# A nanobody against a Burkholderiales monooxygenase

A lone tryptophan sits on a strand of this site, among aliphatic side chains and an arginine, with helices alongside. It belongs to the target, an antibiotic biosynthesis monooxygenase from Burkholderiales. All structures and outcomes here were computed, and none was measured.

Target sequence: MPNASASDPAAPVFRVDKFVVPAEALPEVIAQIKRVHTILEKVPGCLRRRVLSQTGGAGEFNVINYIEWASADAIAAAVQLVQQQFEHEGFDPAAFMKQLGVRADMGFYSEV

Starting nanobody: QVQLVESGGGSVQAGGSLRLSCAASGRTISDYVMAWFRQAPGKERENVAVIITVLGITYYAESVKGRFTISRDNAKNTVYLQMNSLKPEDTAVYYCAARRDFGYSYNFLSGYDYWGQGTQVTVSS

Structure prediction before any mutation:
């Protein structure tokens, strides 16, 4: 079998953000996530973007942001682009989410 | 709760090098985005470098690119800032900072909840 490298910097990386969003904040939070998606779609290596709303189950997370990246290097480019854009606008997305009472579990994943 | 302690600051002549250390305790650094900030007298605190520790992804302020390197040692639960080709304008108190989340919307320049007390770096001409 091919030897899969656990340290391969070219391996796909998945970003999964799970949010607990108060009902009154849902439209504003979803709109902001989608706004970031329009920035990310221009980044080479951003393979897929999804915003998911909970339709069933007892879990507390009612919104998911899902991004597939071709490699970790593509994520570094996205960080540069998004930070430059929001610095230009004077927008602080962390403060925005905190003011709306959003709780988050955000992370990077690899396929096993 | 994570506690951060900086060390390695000091005085050096222009062109010299220093290595700062940020020892973390209470929590593993792999659970955090780690960063170095600095504040010169009379100026606002500014980001110097960021590391997304689990992936090794780094970001540098333009003023330090090519001269400074952020790194981590998970076994020692420590983040480093290697500062080369130092200039007098690098004189500042340097702070280590940590945030729990991996950034809303990929913005890692703000939202840091945990801070060290700082270490002084002085670069003389």
């Amino acid at each position: 079998m091919p030897n899969a490298s656990a340290s391969d910097p070219a391996a796909p990386v998945f970003r999964v953000d799970k949010f607990v969003v108060p009902a009154e904040a849902l439209p504003e939070v979803i709109a902001q996530i989608k706004r970031v998606h329009t920035i990310l779609e221009k980044v080479p290596g951003c393979l897929r973007r999804r915003v998911l709303s909970q339709t069933g189950g007892a879990g507390e997370f009612n919104v998911i942001n899902y991004i597939e990246w071709a490699s970790a290097d593509a994520i570094a480019a996205a960080v540069q682009l998004v930070q430059q854009q929001f610095e230009h606008e004077g927008f602080d997305p962390a403060a925005f989410m905190k003011q709306l009472g959003v709780r988050a579990d955000m992370g990077f994943y690899s396929e096993v | 709760q994570v506690q951060l302690v900086e060390s390695g600051g000091g005085s050096v002549q222009a062109g010299g090098s220093l290595r700062l250390s940020c020892a973390a305790s209470g929590r593993t650094i792999s659970d955090y985005v780690m960063a170095w900030f600095r504040q010169a007298p009379g100026k606002e605190r500014e980001n110097v470098a960021v590391i997304i520790t689990v992936l090794g992804i780094t970001y540098y302020a333009e003023s330090v690119k090519g001269r400074f390197t952020i790194s981590r040692d998970n076994a020692k639960n420590t983040v480093y800032l290697q500062m080369n080709s130092l200039k007098p304008e690098d004189t500042a108190v340097y702070y280590c900072a940590a945030r729990r989340d991996f950034g809303y919307s990929y913005n890692f320049l703000s939202g840091y909840d945990y801070w060290g007390q700082g270490t002084q770096v002085t670069v003389s001409s």

Numbering runs sequentially along each chain, without an antibody scheme. Target residues are marked as such, and all others are the binder's.

## CDR3 and the edges of the site

Trial 1 changed D101->G in CDR3, and computed binding went down. The aspartate had rested against target M106, whereas the variant could not be placed reliably. Lost packing or a looser loop may have been responsible.

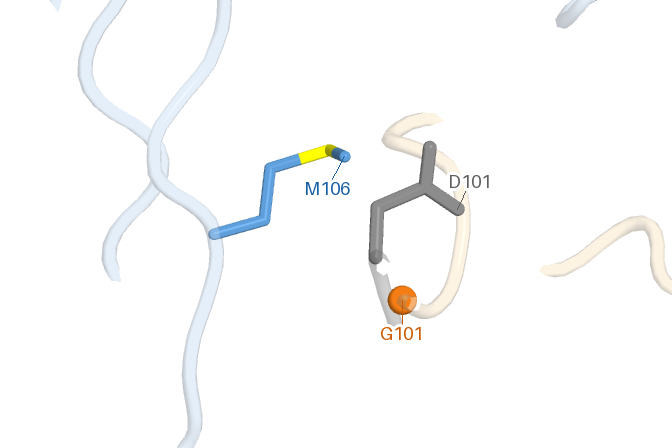
D101->G near target M106, with the old side chain gray, the new one orange and the target blue. The close-ups each come from a single predicted structure, whose polar contacts are dashed; some don't hold up in repeat predictions, and the text doesn't count them.

Trial 2 tried F108->Q in CDR3 and ranked far better, becoming the current lead. The phenylalanine had touched target V79. In a shifted pose, glutamine hydrogen-bonded to the backbone of target F91 and lay against target D92, while Y104 moved onto target V79 and V82. The polar anchor and the repositioning may both have helped.

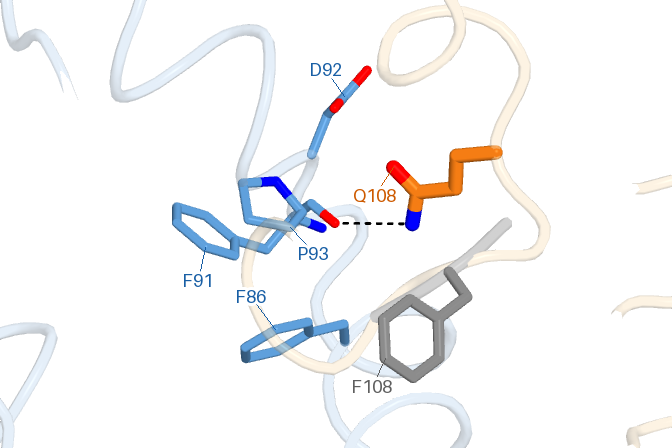
F108->Q near target F91 and D92, with the old binder laid onto the new pose.

Trial 3 paired Q108->F with L109->E in CDR3, and predicted binding was about level, leaving the lead unchanged. The ring now lay against target F86, F91, D92 and P93, perhaps compensating for the lost hydrogen bond. Neither residue at 109 held a steady contact.

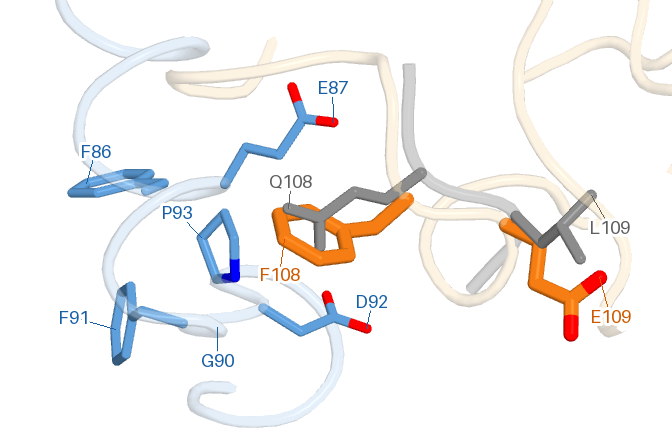
Q108->F and L109->E near target F86, F91, D92 and P93.

Trial 4, D101->L, gave a poorer predicted binder. Leucine extended the contact from target M106 to target G107 and F108, while Y104 left target V36 and hydrogen-bonded to target W69. The added contacts did not explain the decline.

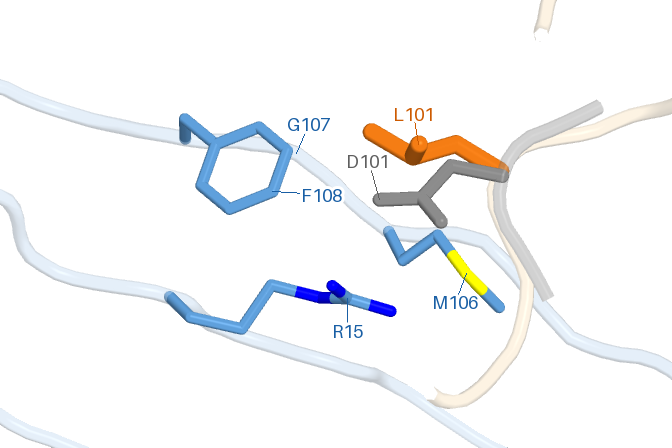
D101->L near target M106, G107 and F108.

Trial 5 combined D101->G, Y104->F, Y106->M and G111->R, all in CDR3, and ranked far worse. No dependable pose emerged. Y104 had nestled among target V36, L40, V79 and V82, and Y106 against target V79, so replacing both was a plausible but unisolated cause.

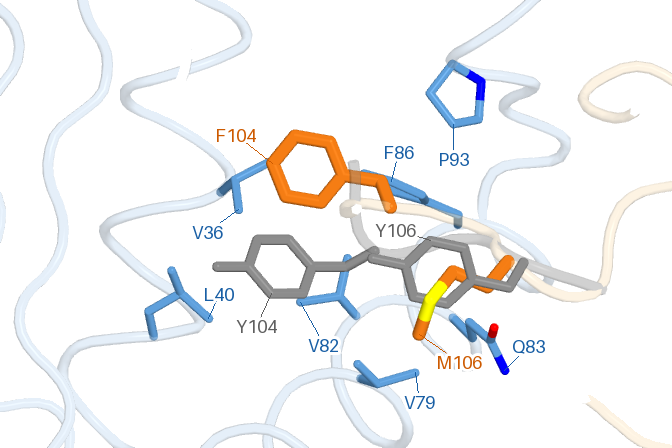
Y104->F and Y106->M near target L40, V79 and V82, with the variant laid onto the earlier pose.

## CDR2 and the tip of CDR3

Trial 6 made T53->P in CDR2 with Q108->F, and computed binding fell sharply. The pose shifted: the ring returned to target V79, the bond to target F91 vanished, and Y104 left target V79 and V82. Position 53 made no lasting contact, though proline may have reshaped its loop.

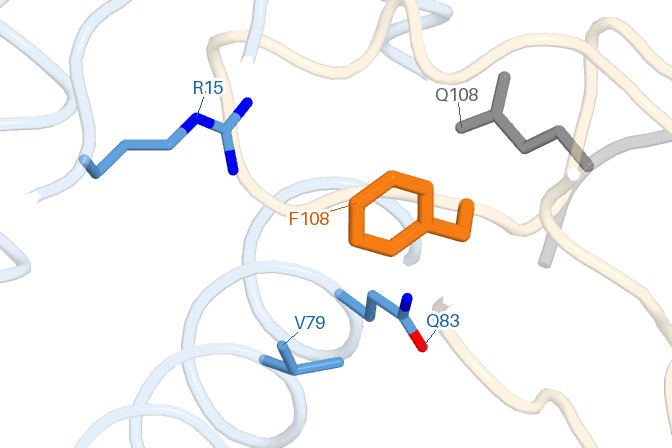
Q108->F near target V79 and Q83, with the old binder laid onto the new pose.

Trial 7 introduced Y59->T in CDR2 and F102->G in CDR3. Predicted binding was much stronger, and this became the current lead. Both residues at 59 only grazed the helix around target Q83. Glycine gave up most of the packing on target M106, but Y104 gained a hydrogen bond to target W69. Less bulk may have let the loop settle, though neither change was tested alone.

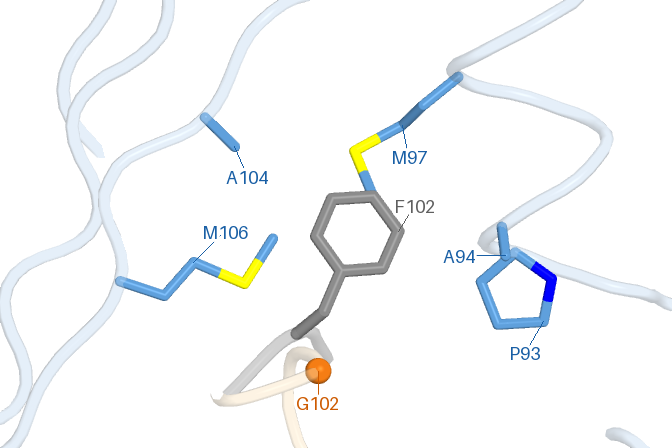
F102->G near target P93, A104 and M106.

Trial 8 changed S105->M and Y106->F in CDR3, with a strongly negative predicted effect. Methionine reached beyond the serine's partner, target F86, to target V82, Q83 and P93. Position 106 lost its backbone hydrogen bond to target Q83 and loosened from target V79, suggesting a displaced loop.

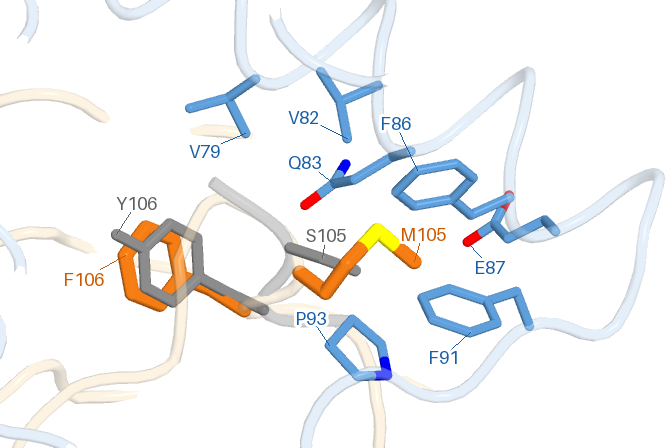
S105->M and Y106->F near target V79, Q83 and F86.

Trial 9 brought together I57->F in CDR2 and D101->E, G103->I and S110->L in CDR3. It ranked far worse, with no trustworthy placement. In the current lead, I57 met target I75 and A76, D101 formed a salt bridge with target R15, and S110 hydrogen-bonded to target D92. Leucine's side chain could not supply that bond, but no single cause was established.

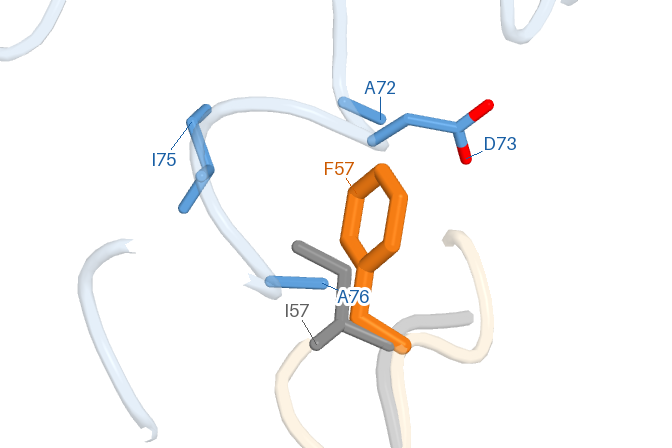
I57->F near target I75 and A76, with the variant laid onto the earlier pose.

Trial 10, G103->P with S105->W, produced a much poorer predicted binder. Proline pressed on target P93 and M106 where glycine had only brushed the surface, and tryptophan spread across target Q83, F86 and P93. Despite the added contact, stiffness or bulk probably suited this turn badly.

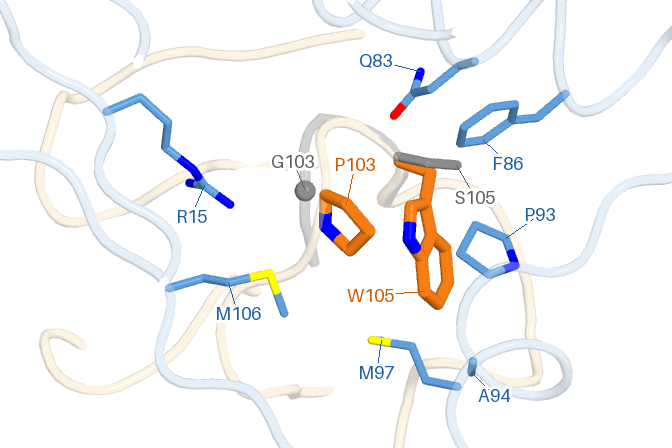
G103->P and S105->W near target F86, P93 and M106.

## The strands and the neighboring loop

Trial 11 tested L55->E in CDR2 with D101->E. It ranked about the same and was not kept. Glutamate at 101 preserved the salt bridge to target R15. Position 55 let go of target I75 and F108, but I52 and V54 moved onto that target ring, possibly making up the loss.

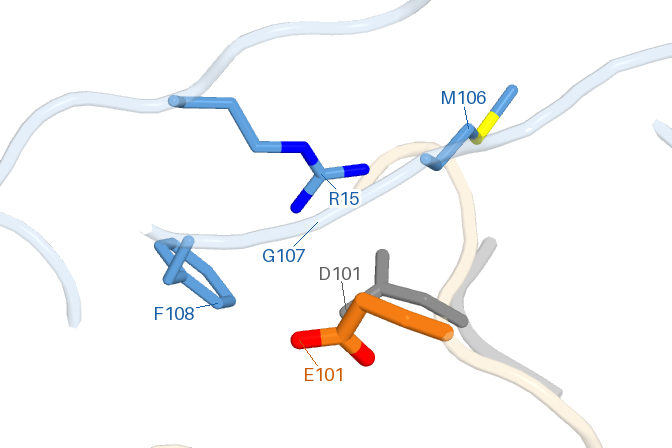
D101->E near target R15, M106 and F108.

With G102->L and S110->H in trial 12, computed binding dropped steeply. Histidine kept the hydrogen bond to target D92, and leucine covered target M106, G107 and F108. Although new hydrogen bonds formed elsewhere, D101 lost its salt bridge and Y104 left target R15 and L40. Bulk at 102 may have pushed the loop out of place.

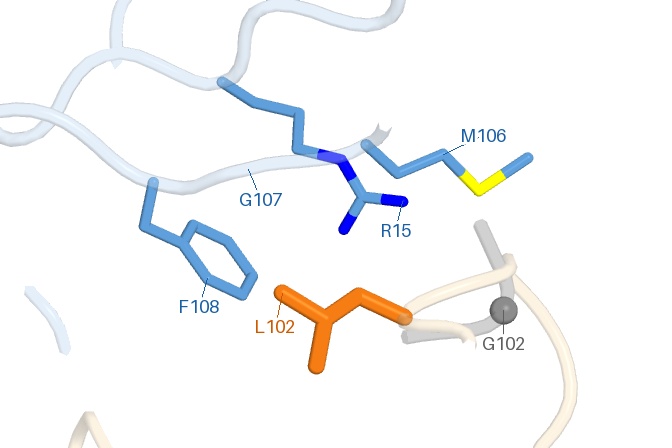
G102->L near target R15, M106 and F108.

Trial 13 combined S30->N in CDR1 with D101->G, Q108->F and L109->E. Predicted binding was stronger, and all were carried into the current lead. The ring at 108 settled against target F86, F91, D92 and P93. The salt bridge at 101 disappeared, while the G103 backbone hydrogen-bonded to target R15 and T59 to target Q83. Positions 30 and 109 had no stable contacts. D101->G had hurt in trial 1 and the 108/109 pair had been neutral in trial 3, so their value seemed to depend on the surrounding sequence.

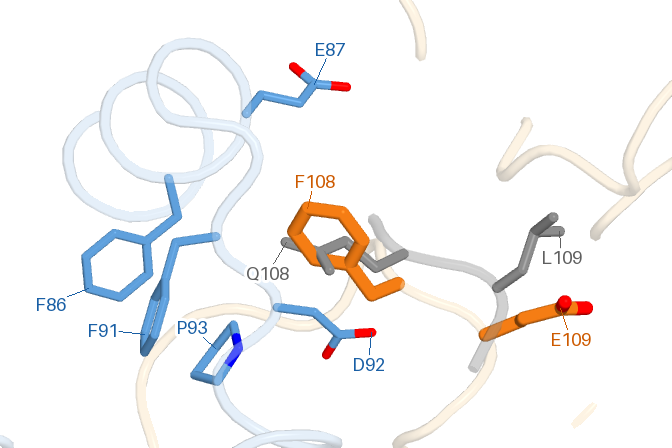
Q108->F and L109->E near target F86, F91, D92 and P93.

## The helical face and the outer loops

Trial 14 changed I57->H and G102->D, and the predicted effect was strongly negative. Isoleucine had spanned target A72, I75 and A76, of which histidine kept only the last. Aspartate leaned on target M106, and I52 left target F108. Both changes put polar groups against nonpolar surface, a possible cost.

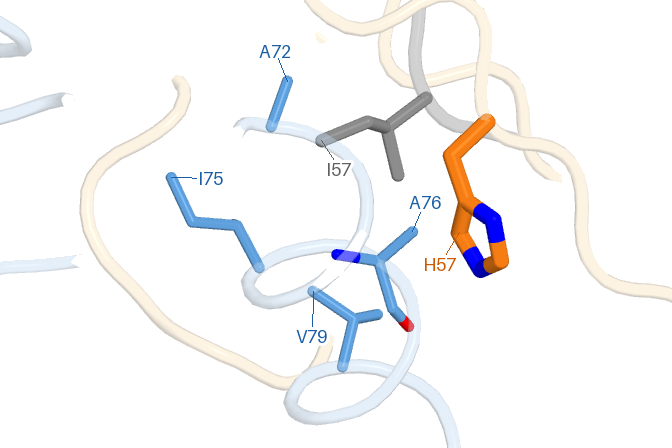
I57->H near target A72, I75 and A76.

Trial 15, I57->V with Y106->W, ranked far worse. The shorter valine no longer reached target I75. Tryptophan retained target V79 and the backbone bond to target Q83, and added target M106, but lost the tyrosine's hydrogen bond to target R15. Either loss could have mattered.

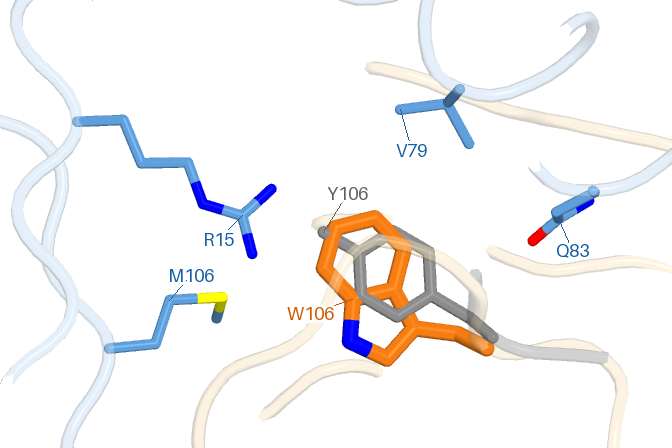
Y106->W near target R15, V79, Q83 and M106.

Trial 16 made I52->F and L55->F in CDR2 with G101->Q and F108->S in CDR3. Predicted binding was much weaker, and the pose was left uncertain. I52 and L55 had both rested on target F108, where larger rings may not have fitted. Serine also removed the aromatic contact with target F86 and F91.

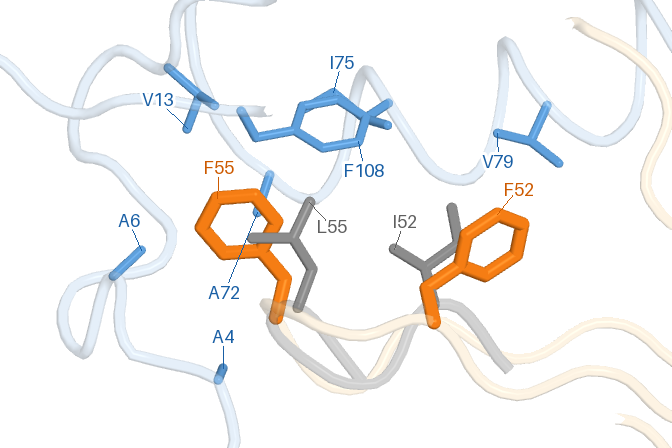
I52->F and L55->F near target I75 and F108, among other residues.

In trial 17, L55->I with R100->G in CDR3 sent computed binding down. Isoleucine kept target F108 and added target I75, while position 100 had no consistent contact either way. N107 lost its hydrogen bond to target E87, perhaps because the extra glycine loosened CDR3.

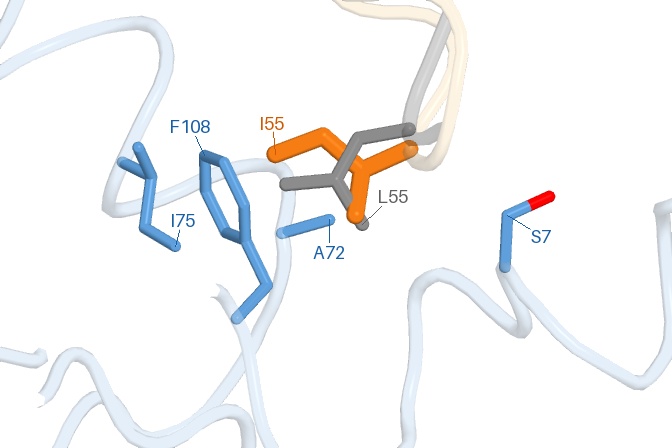
L55->I near target I75 and F108.

Trial 18 changed only V33->S in CDR1 and gave a far poorer predicted binder. Valine had touched target M106, and serine did not. Y104 also lost its packing and hydrogen bond with target W69, and T59 its bond to target Q83, suggesting that the valine supported the wider interface.

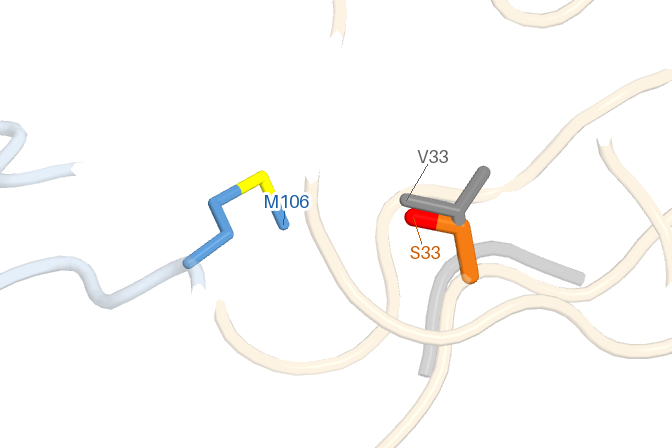
V33->S near target M106.

## What this target wants

The best design came from trial 13. It ranked far better than the start, had a confidently predicted interface, and carried S30->N, Y59->T, D101->G, F102->G and L109->E, with phenylalanine restored at 108.

Final nanobody: QVQLVESGGGSVQAGGSLRLSCAASGRTINDYVMAWFRQAPGKERENVAVIITVLGITTYAESVKGRFTISRDNAKNTVYLQMNSLKPEDTAVYYCAARRGGGYSYNFESGYDYWGQGTQVTVSS

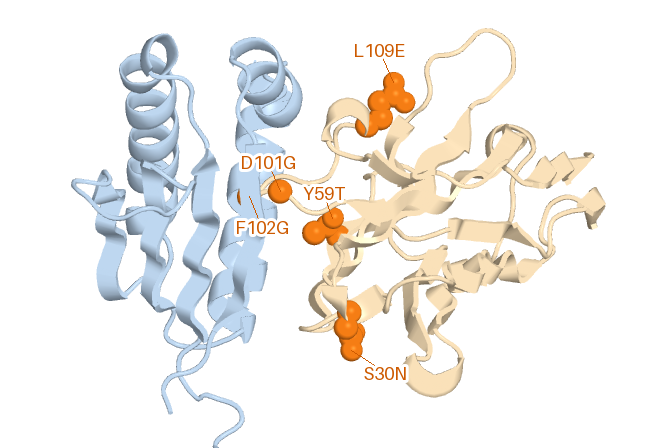
The final complex, with the target pale blue, the binder pale orange and side chains differing from the start as orange spheres.

The predictions favored tyrosines at the center: Y104 among target R15, L40, I67, W69 and V82, hydrogen-bonded to the tryptophan, and Y106 linking target R15, V79 and Q83. Glycines at 101 to 103 accompanied this fit, with the G103 backbone bonding to target R15 and D17.

Around that center, they favored nonpolar side chains: V33 on target M106, I52, V54 and L55 on target F108, and I57 across target A72, I75 and A76. Position 108 was best served by reaching target F91 and D92, with either glutamine or a well-placed phenylalanine. Polar residues lined the rim, pairing T59 with target Q83, N107 with target E87, S110 with target D92 and D113 with target K98.

The predictions argued against serine at 33 and, with less certainty because the changes came in groups, against added bulk at 102, 103 or 105 and replacement of I57 or either central tyrosine. Extra contact repeatedly failed to improve predicted binding, which seemed to depend more on how CDR3 was seated.